Interviewer: An aspartate on a helix stands out among the largely nonpolar residues of this site, on an ATP-binding protein from Streptomyces. The binder is an antibody Fv, numbered sequentially along each chain.

The target is: MSSATAPHRVSAAPSLAVTLENTPEAAAVARDVAGDFLKGLGPPPDRDASDAVVLIVSELVTNAVRHTLTRTCTLSLAAAPGTVTVAVSDASPRPPCERNPDVRGEGGGFGWPMVRRLAVSTSVETSAQGKTVTAVVAREGRRSA

The starting design is: VH: QVQLQESGPGLVKPSETLSLTCTVSGFPIGNYSWHWVRQAPGKGLEWLGVIFGVYLTYYNTPFTSRLTISVDTSKNQFSLKLSSVTAADTAVYYCARSRNGELVHWGQGTLVTVSS VL: EIVLTQSPDFQSVTPKEKVTITCRASQSIGDNLHWYQQKPDQSPKLLIKHASTLESGIPSRFSGSGSGTDFTLTINSLEAEDAATYYCQQGSTYPFTFGQGTKLEIK

Predicted starting complex, target first:
Amino acid sequence: MSSATAPHRVSAAPSLAVTLENTPEAAAVARDVAGDFLKGLGPPPDRDASDAVVLIVSELVTNAVRHTLTRTCTLSLAAAPGTVTVAVSDASPRPPCERNPDVRGEGGGFGWPMVRRLAVSTSVETSAQGKTVTAVVAREGRRSA
Amino acid sequence: QVQLQESGPGLVKPSETLSLTCTVSGFPIGNYSWHWVRQAPGKGLEWLGVIFGVYLTYYNTPFTSRLTISVDTSKNQFSLKLSSVTAADTAVYYCARSRNGELVHWGQGTLVTVSS
Amino acid sequence: EIVLTQSPDFQSVTPKEKVTITCRASQSIGDNLHWYQQKPDQSPKLLIKHASTLESGIPSRFSGSGSGTDFTLTINSLEAEDAATYYCQQGSTYPFTFGQGTKLEIK
């Protein structure tokens, strides 16, 4: 009487999506959410990987907040074997800004070039309705570029 | 100014469900990490669990079968339900907010007594 | 889970003296250790975050040090108002855990 369909291994890996308001606090909230997400992983990423995820979250959310056409953006986090994926979606069609005005580091972030250096891969999907910026970070071990 | 305030019954009978609500002012609740911590009379602090990203939870190991933490974004509240209580669950219950691992804001605490 | 062991459990101290409280973690937690003060009938109050960073509004006589597994809270010149119970807490990974507490009394 049983079905022959084997269940797909449903991802038990944690994931979340949160809506962030376009406020001065958005990046700080995003860093906190990412930090808590990482603390719940078993095992958590090593310190360098965790720092990279938090820095990438901060940069992508700051970019989205600066350029969104709406009052909100969406932060998505997903864990998989060996990686953590960060995605930020907003209604702005503009690509991520190159870090130009942060000549002294006072602007807070590392800019898009640093995101590309810290991530094992990045992508940007842009349309007239908005964009999604995605970065994949290795959870631990050697960081092969 | 962030303010947290616990509310709920101060007396719960054994085997019933302890139910508490934390009302949050000053922050949209779904964007932060919200914790329950308790302290039995004369004892140390015991972390119960967290809810973050609106619906992701992590419960301390002894409580995984009895504890539910949930959020009501329309009321800016999060809640605790602890089933099948015994006298060992008598404690002051605190709600708290974390920032990068430290528990920076705490409610005043509410005593819950489990007694016949 | 990560166990935090505080020492001592209790200390009776004279005003103006230096007080040292230790917290040892069962595994490395980097700098993810936070210190709290709790006075009778009050909520815990954050004193030190991330091992050594003083929380805003906390007197400079409080300081923290350490990383990895061994951490110290220091009160450099004890005042009467510092009579309280002190807790360490790790925020490195869930479940969060607390030390058992150190009660300070003024002689």
């Amino acid at each position: 009487m049983s079905s022959a369909t084997a269940p797909h291994r449903v991802s038990a890996a944690p994931s979340l999506a949160v809506t962030l308001e376009n406020t001065p606090e958005a990046a700080a909230v995003a860093r906190d959410v990412a930090g808590d997400f990482l603390k719940g992983l078993g095992p958590p990423p090593d310190r360098d990987a965790s720092d990279a995820v938090v820095l990438i979250v901060s940069e992508l959310v700051t970019n989205a907040v600066r350029h969104t056409l709406t009052r909100t953006c969406t932060l998505s986090l997903a864990a998989a074997p060996g990686t953590v994926t960060v995605a930020v979606s907003d209604a702005s069609p503009r690509p991520p800004c190159e870090r130009n005005p942060d000549v002294r580091g006072e602007g807070g972030g590392f800019g898009w070039p640093m995101v590309r250096r810290l991530a094992v891969s990045t992508s940007v999907e842009t349309s007239a309705q908005g964009k999604t910026v995605t970065a994949v970070v290795a959870r631990e071990g050697r960081r092969s570029a | 100014q962030v303010q947290l305030q616990e509310s709920g019954p101060g007396l719960v009978k054994p085997s019933e469900t302890l139910s508490l609500t934390c009302t949050v002012s000053g922050f949209p609740i779904g964007n932060y990490s919200w914790h329950w911590v308790r302290q039995a009379p004369g004892k140390g602090l015991e972390w119960l669990g967290v809810i973050f990203g609106v619906y992701l939870t992590y419960y301390n190991t002894p409580f995984t079968s009895r504890l539910t933490i949930s959020v009501d974004t329309s009321k800016n509240q999060f809640s605790l339900k602890l089933s099948s209580v015994t006298a060992a669950d008598t404690a002051v219950y605190y709600c708290a907010r974390s920032r990068n691992g430290e528990l920076v804001h705490w409610g005043q605490g509410t005593l819950v007594t489990v007694s016949s | 889970e990560i166990v935090l062991t505080q020492s001592p459990d209790f200390q009776s101290v004279t005003p103006k003296e230096k007080v040292t409280i230790t917290c040892r973690a069962s595994q490395s937690i980097g700098d993810n250790l936070h210190w709290y003060q709790q006075k009778p009938d009050q909520s815990p109050k954050l004193l030190i975050k991330h091992a050594s960073t003083l929380e805003s509004g906390i007197p400079s006589r409080f300081s923290g040090s350490g990383s990895g597994t061994d951490f110290t809270l220091t009160i450099n010149s004890l005042e009467a108002e510092d009579a309280a119970t002190y807790y360490c807490q790790q925020g490195s990974t869930y479940p969060f855990t607390f030390g058992q507490g150190t009660k300070l009394e003024i002689k």

How do they meet?

Designer: That aspartate, target D36, hydrogen-bonds with VH S33 and VL Y94. VH also covers neighbouring helix and strand residues, while VL gathers around target K39. All structures and outcomes here are computed, not measured.

Interviewer: Is T to E at VL position 93 expected to keep, gain or lose binding?

Designer: Likely to gain, and it becomes the current lead. This CDR-L3 residue trades a hydrogen bond to the target's K39 backbone for packing against P44. The pose shifts and VL Y94 reaches target G40, so the benefit may come from fit more than charge.

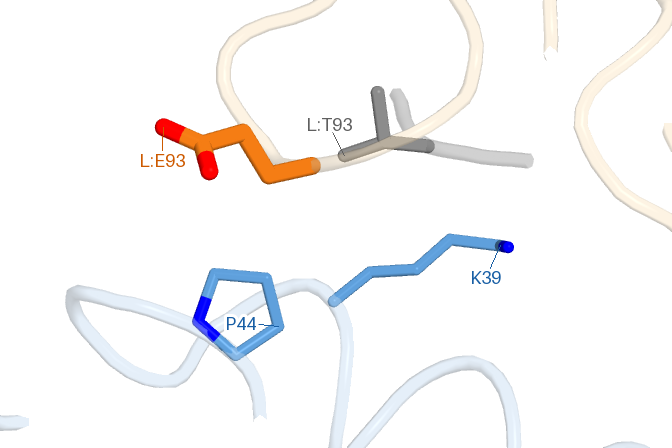
T to E at VL position 93 by target K39 and P44, with the old side chain gray, the new orange and target residues blue. Here and below, any dashes link polar atoms that lie close in one sampled model; the text follows the consensus of the predictions, so the two can differ.

Interviewer: Would Y to E at VH position 55 hurt the grip?

Designer: No, predicted binding holds about steady, and the lead stays. CDR-H2 loses its hydrogen bond to the target's A17 backbone, and glutamate finds no lasting contact, suggesting that bond is dispensable.

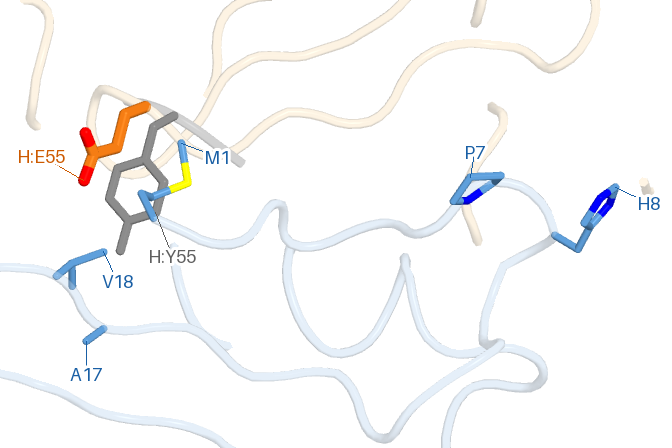
Y to E at VH position 55, with target A17 and V18.

Interviewer: Does Y to L at VL position 94 undermine the current lead?

Designer: Yes, severely, in the prediction. Tyrosine hydrogen-bonds to target D36 and lies against D36, K39 and G40. The leucine candidate has no reliable pose, so its contacts cannot be read.

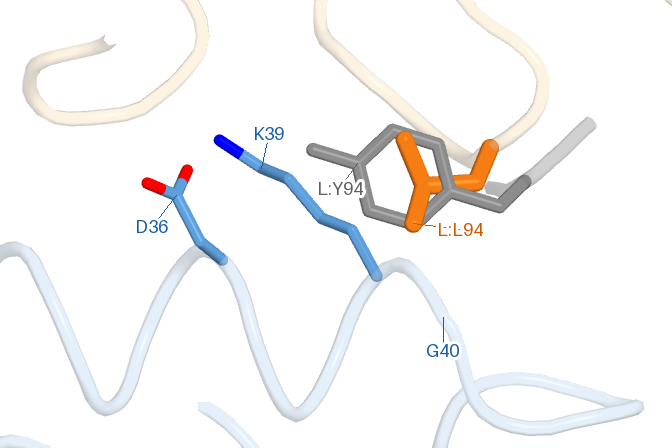
Y to L at VL position 94, with target D36, K39 and G40.

Interviewer: What is expected from S to Y at VL position 92?

Designer: A likely gain in binding, and it is carried forward. Serine only grazes target K39 and P44, whereas tyrosine rests on P44. Aromatic rings pair well with proline, which may explain it.

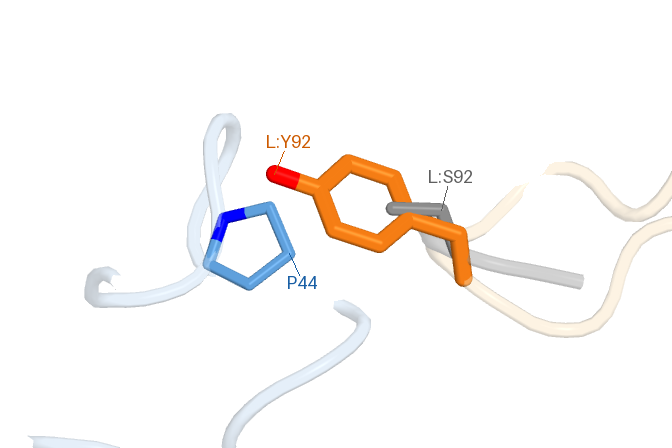
S to Y at VL position 92, with target P44.

Interviewer: Would Y to E at that same position weaken binding?

Designer: Yes, the predicted loss is large. The pose shifts, and glutamate forms a salt bridge with target R47 in place of the P44 packing, apparently a poor exchange.

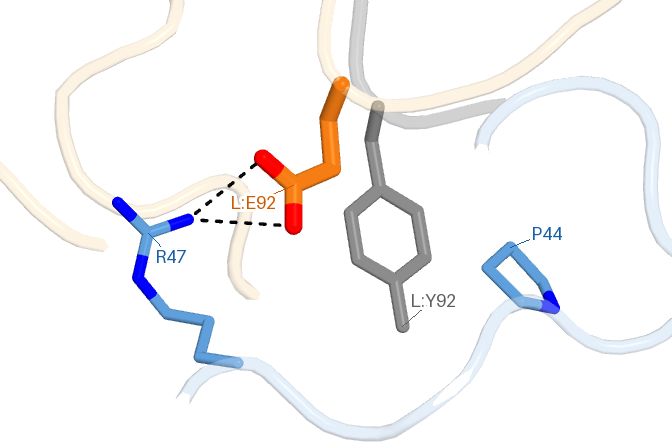
Y to E at VL position 92, with target P44 and R47.

Interviewer: With VL Y92 in place, does Y to L at VL position 94 set the lead back?

Designer: Yes, predicted binding falls. Leucine keeps the backbone hydrogen bond with target K39 and the packing on K39 and G40, but loses D36. New contacts from VH S33 and S98 to target D36 seem not to compensate.

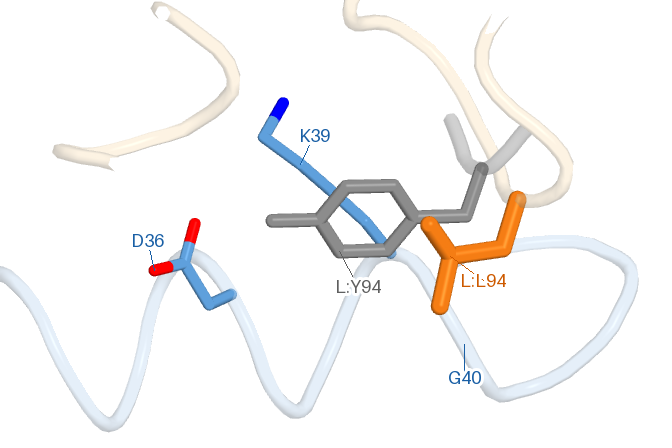
Y to L at VL position 94, beside target D36, K39 and G40.

Interviewer: Should R to Y at VH position 99 keep, gain or lose binding?

Designer: Likely to lose. This CDR-H3 arginine hardly reaches target D32, while tyrosine packs against it. The contacts don't explain the loss, though positive charge may suit that acidic neighbour better.

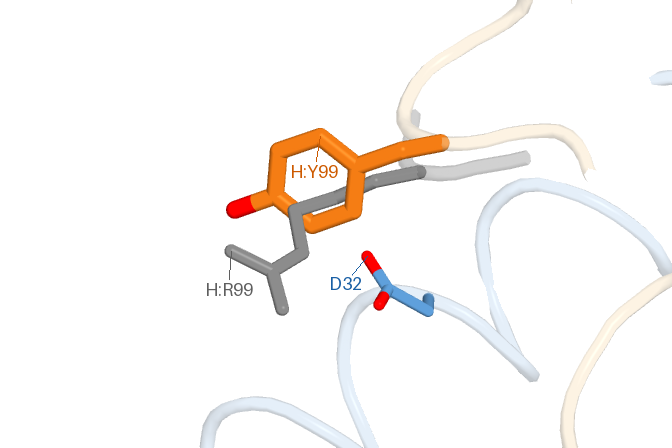
R to Y at VH position 99, with target D32.

Interviewer: Would N to P at VH position 31 hurt the grip?

Designer: No, predicted binding improves greatly, making this the current lead. Asparagine in CDR-H1 hydrogen-bonds to the target's T19 backbone; proline instead nestles against V18, V29 and V33, between strand and helix. Its nonpolar ring plausibly suits those valines. As the pose shifts, VH L56 reaches target F37, and VH Y58 bonds to the target's G40 backbone.

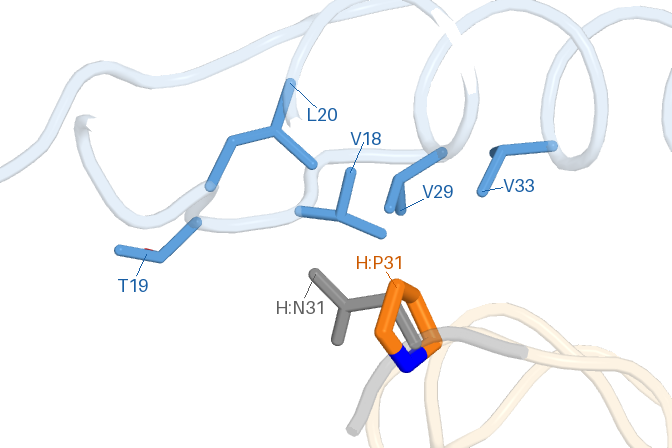
N to P at VH position 31, with target V18, T19, V29 and V33.

Interviewer: Does Y to W at VL position 92 undermine that lead?

Designer: No, it is predicted to keep pace, so tyrosine stays. Both rings lie on target P44, suggesting that either aromatic face serves.

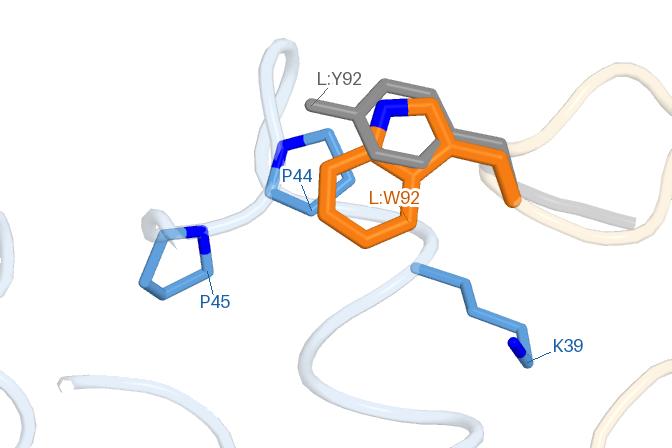
Y to W at VL position 92, with target K39, P44 and P45.

Interviewer: With VH P31 present, how should Y to L at VL position 94 fare?

Designer: It is expected to lose binding. Leucine holds target K39 and touches G40, but lacks the hydroxyl that bonds to D36. VH Y58 also loses its hydrogen bond to target G40.

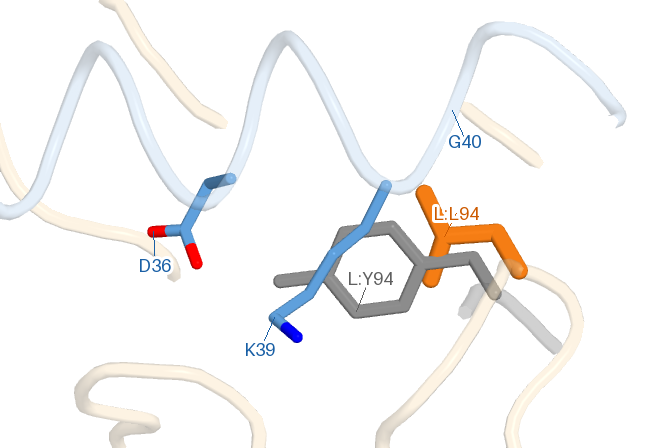
Y to L at VL position 94, near target D36, K39 and G40.

Interviewer: Would S to N at VH position 33 loosen the hold?

Designer: Yes, drastically, by prediction. This CDR-H1 serine hydrogen-bonds to target D36, and asparagine yields no dependable pose. There may be room only for a small side chain, but that is inference.

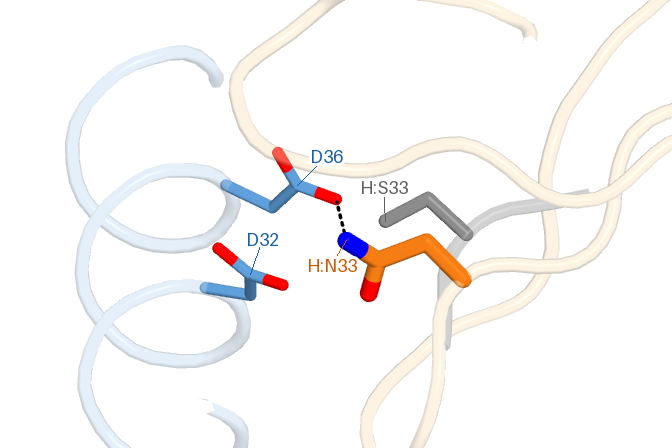
S to N at VH position 33, with target D32 and D36.

Interviewer: Does P to G at VH position 31 undercut the current lead?

Designer: Yes, modelled binding drops sharply. Glycine gives up the three target valines and merely brushes V29 and D32. Salt bridges appear elsewhere in the shifted pose, but apparently cannot replace that nonpolar packing or proline's rigidity.

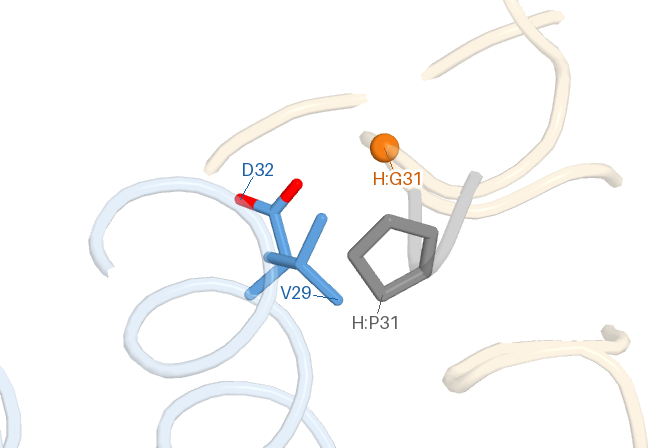
P to G at VH position 31, with target V29 and D32 and the old binder laid onto the new pose.

Interviewer: Is G to L at VH position 53 likely to keep, gain or lose binding?

Designer: Likely to lose a great deal. Glycine in CDR-H2 just skims target L16 and V18. Leucine packs on V18, but VH P31 loses target V18 and V33, and VH F52 loses target L16. The added bulk seems to displace its neighbours.

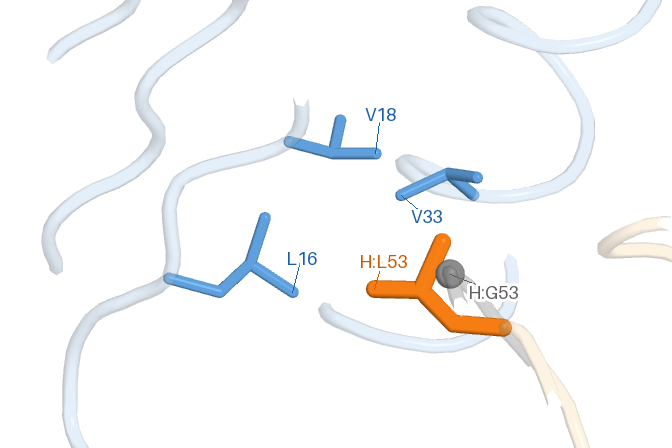
G to L at VH position 53, with target L16, V18 and V33.

Interviewer: Would F to I at VH position 52 hurt the grip?

Designer: No, binding is expected to hold, and the lead is unchanged. Phenylalanine touches target L16, D36 and F37, isoleucine only D36, while the VL Y94 hydrogen bond moves to that aspartate's backbone. The contacts don't explain why reduced packing is tolerated.

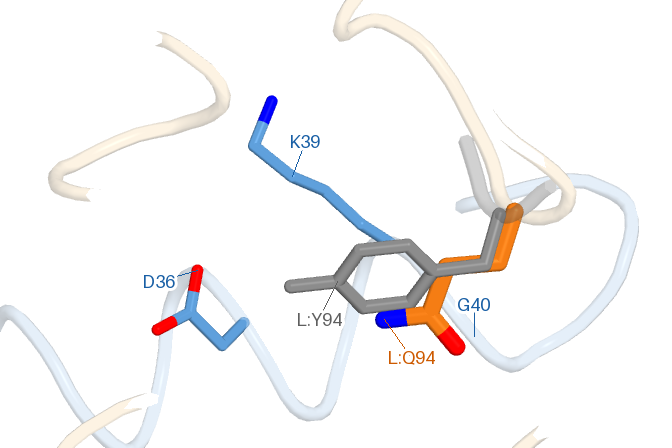
Y to Q at VL position 94, with target D36, K39 and G40.

Interviewer: And against that same lead, does Y to Q at VL position 94 undermine binding?

Designer: Yes, heavily, in the prediction, unlike the isoleucine candidate. Glutamine keeps the backbone bond with target K39 and packs on K39 and G40, but misses D36, and VH Y58 loses its hydrogen bond. Polarity alone seems no substitute for tyrosine's shape and reach.

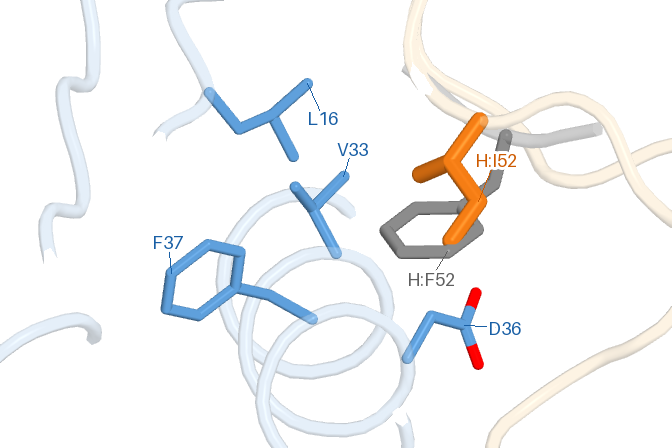
F to I at VH position 52, with target L16, V33, D36 and F37.

Interviewer: What is expected from Y to N at VH position 58?

Designer: A likely loss of binding. This CDR-H2 tyrosine covers target G40 and bonds to its backbone, while the shorter asparagine scarcely reaches it. VH L56 also loses target F37.

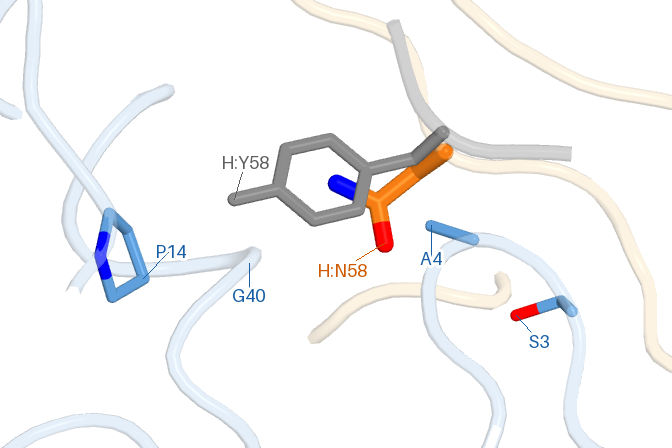
Y to N at VH position 58, with target P14 and G40.

Interviewer: Which candidate is best overall?

Designer: The one combining VL E93, VL Y92 and VH P31. It is predicted to bind far better than the start, with a confidently modelled interface.

Its sequence is: VH: QVQLQESGPGLVKPSETLSLTCTVSGFPIGPYSWHWVRQAPGKGLEWLGVIFGVYLTYYNTPFTSRLTISVDTSKNQFSLKLSSVTAADTAVYYCARSRNGELVHWGQGTLVTVSS VL: EIVLTQSPDFQSVTPKEKVTITCRASQSIGDNLHWYQQKPDQSPKLLIKHASTLESGIPSRFSGSGSGTDFTLTINSLEAEDAATYYCQQGYEYPFTFGQGTKLEIK

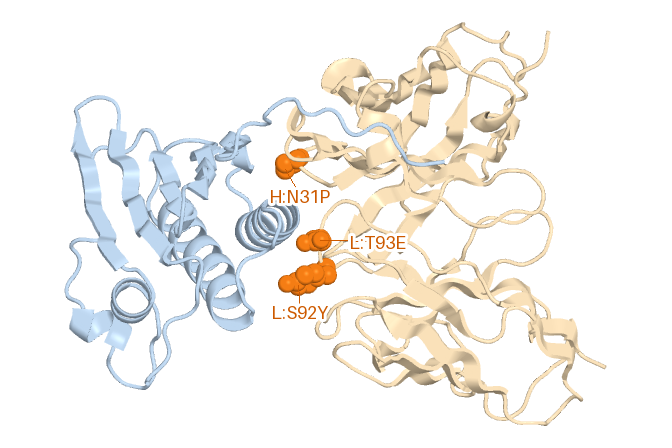
The final complex, target pale blue and binder pale orange, with side chains that differ from the start as orange spheres.

Interviewer: What does this target want from a binder?

Designer: The predictions favor proline at VH 31 against the target's valines, and an aromatic ring at VL 92, beside VL E93, on target P44. They favor serine at VH 33 and tyrosine at VL 94 bonding to target D36, and tyrosine at VH 58 over target G40. VH 52 and 55 tolerate the substitutions tried. They disfavor bulk at VH 53, glycine at VH 31, tyrosine at VH 99 and glutamate at VL 92, even where these create new contacts.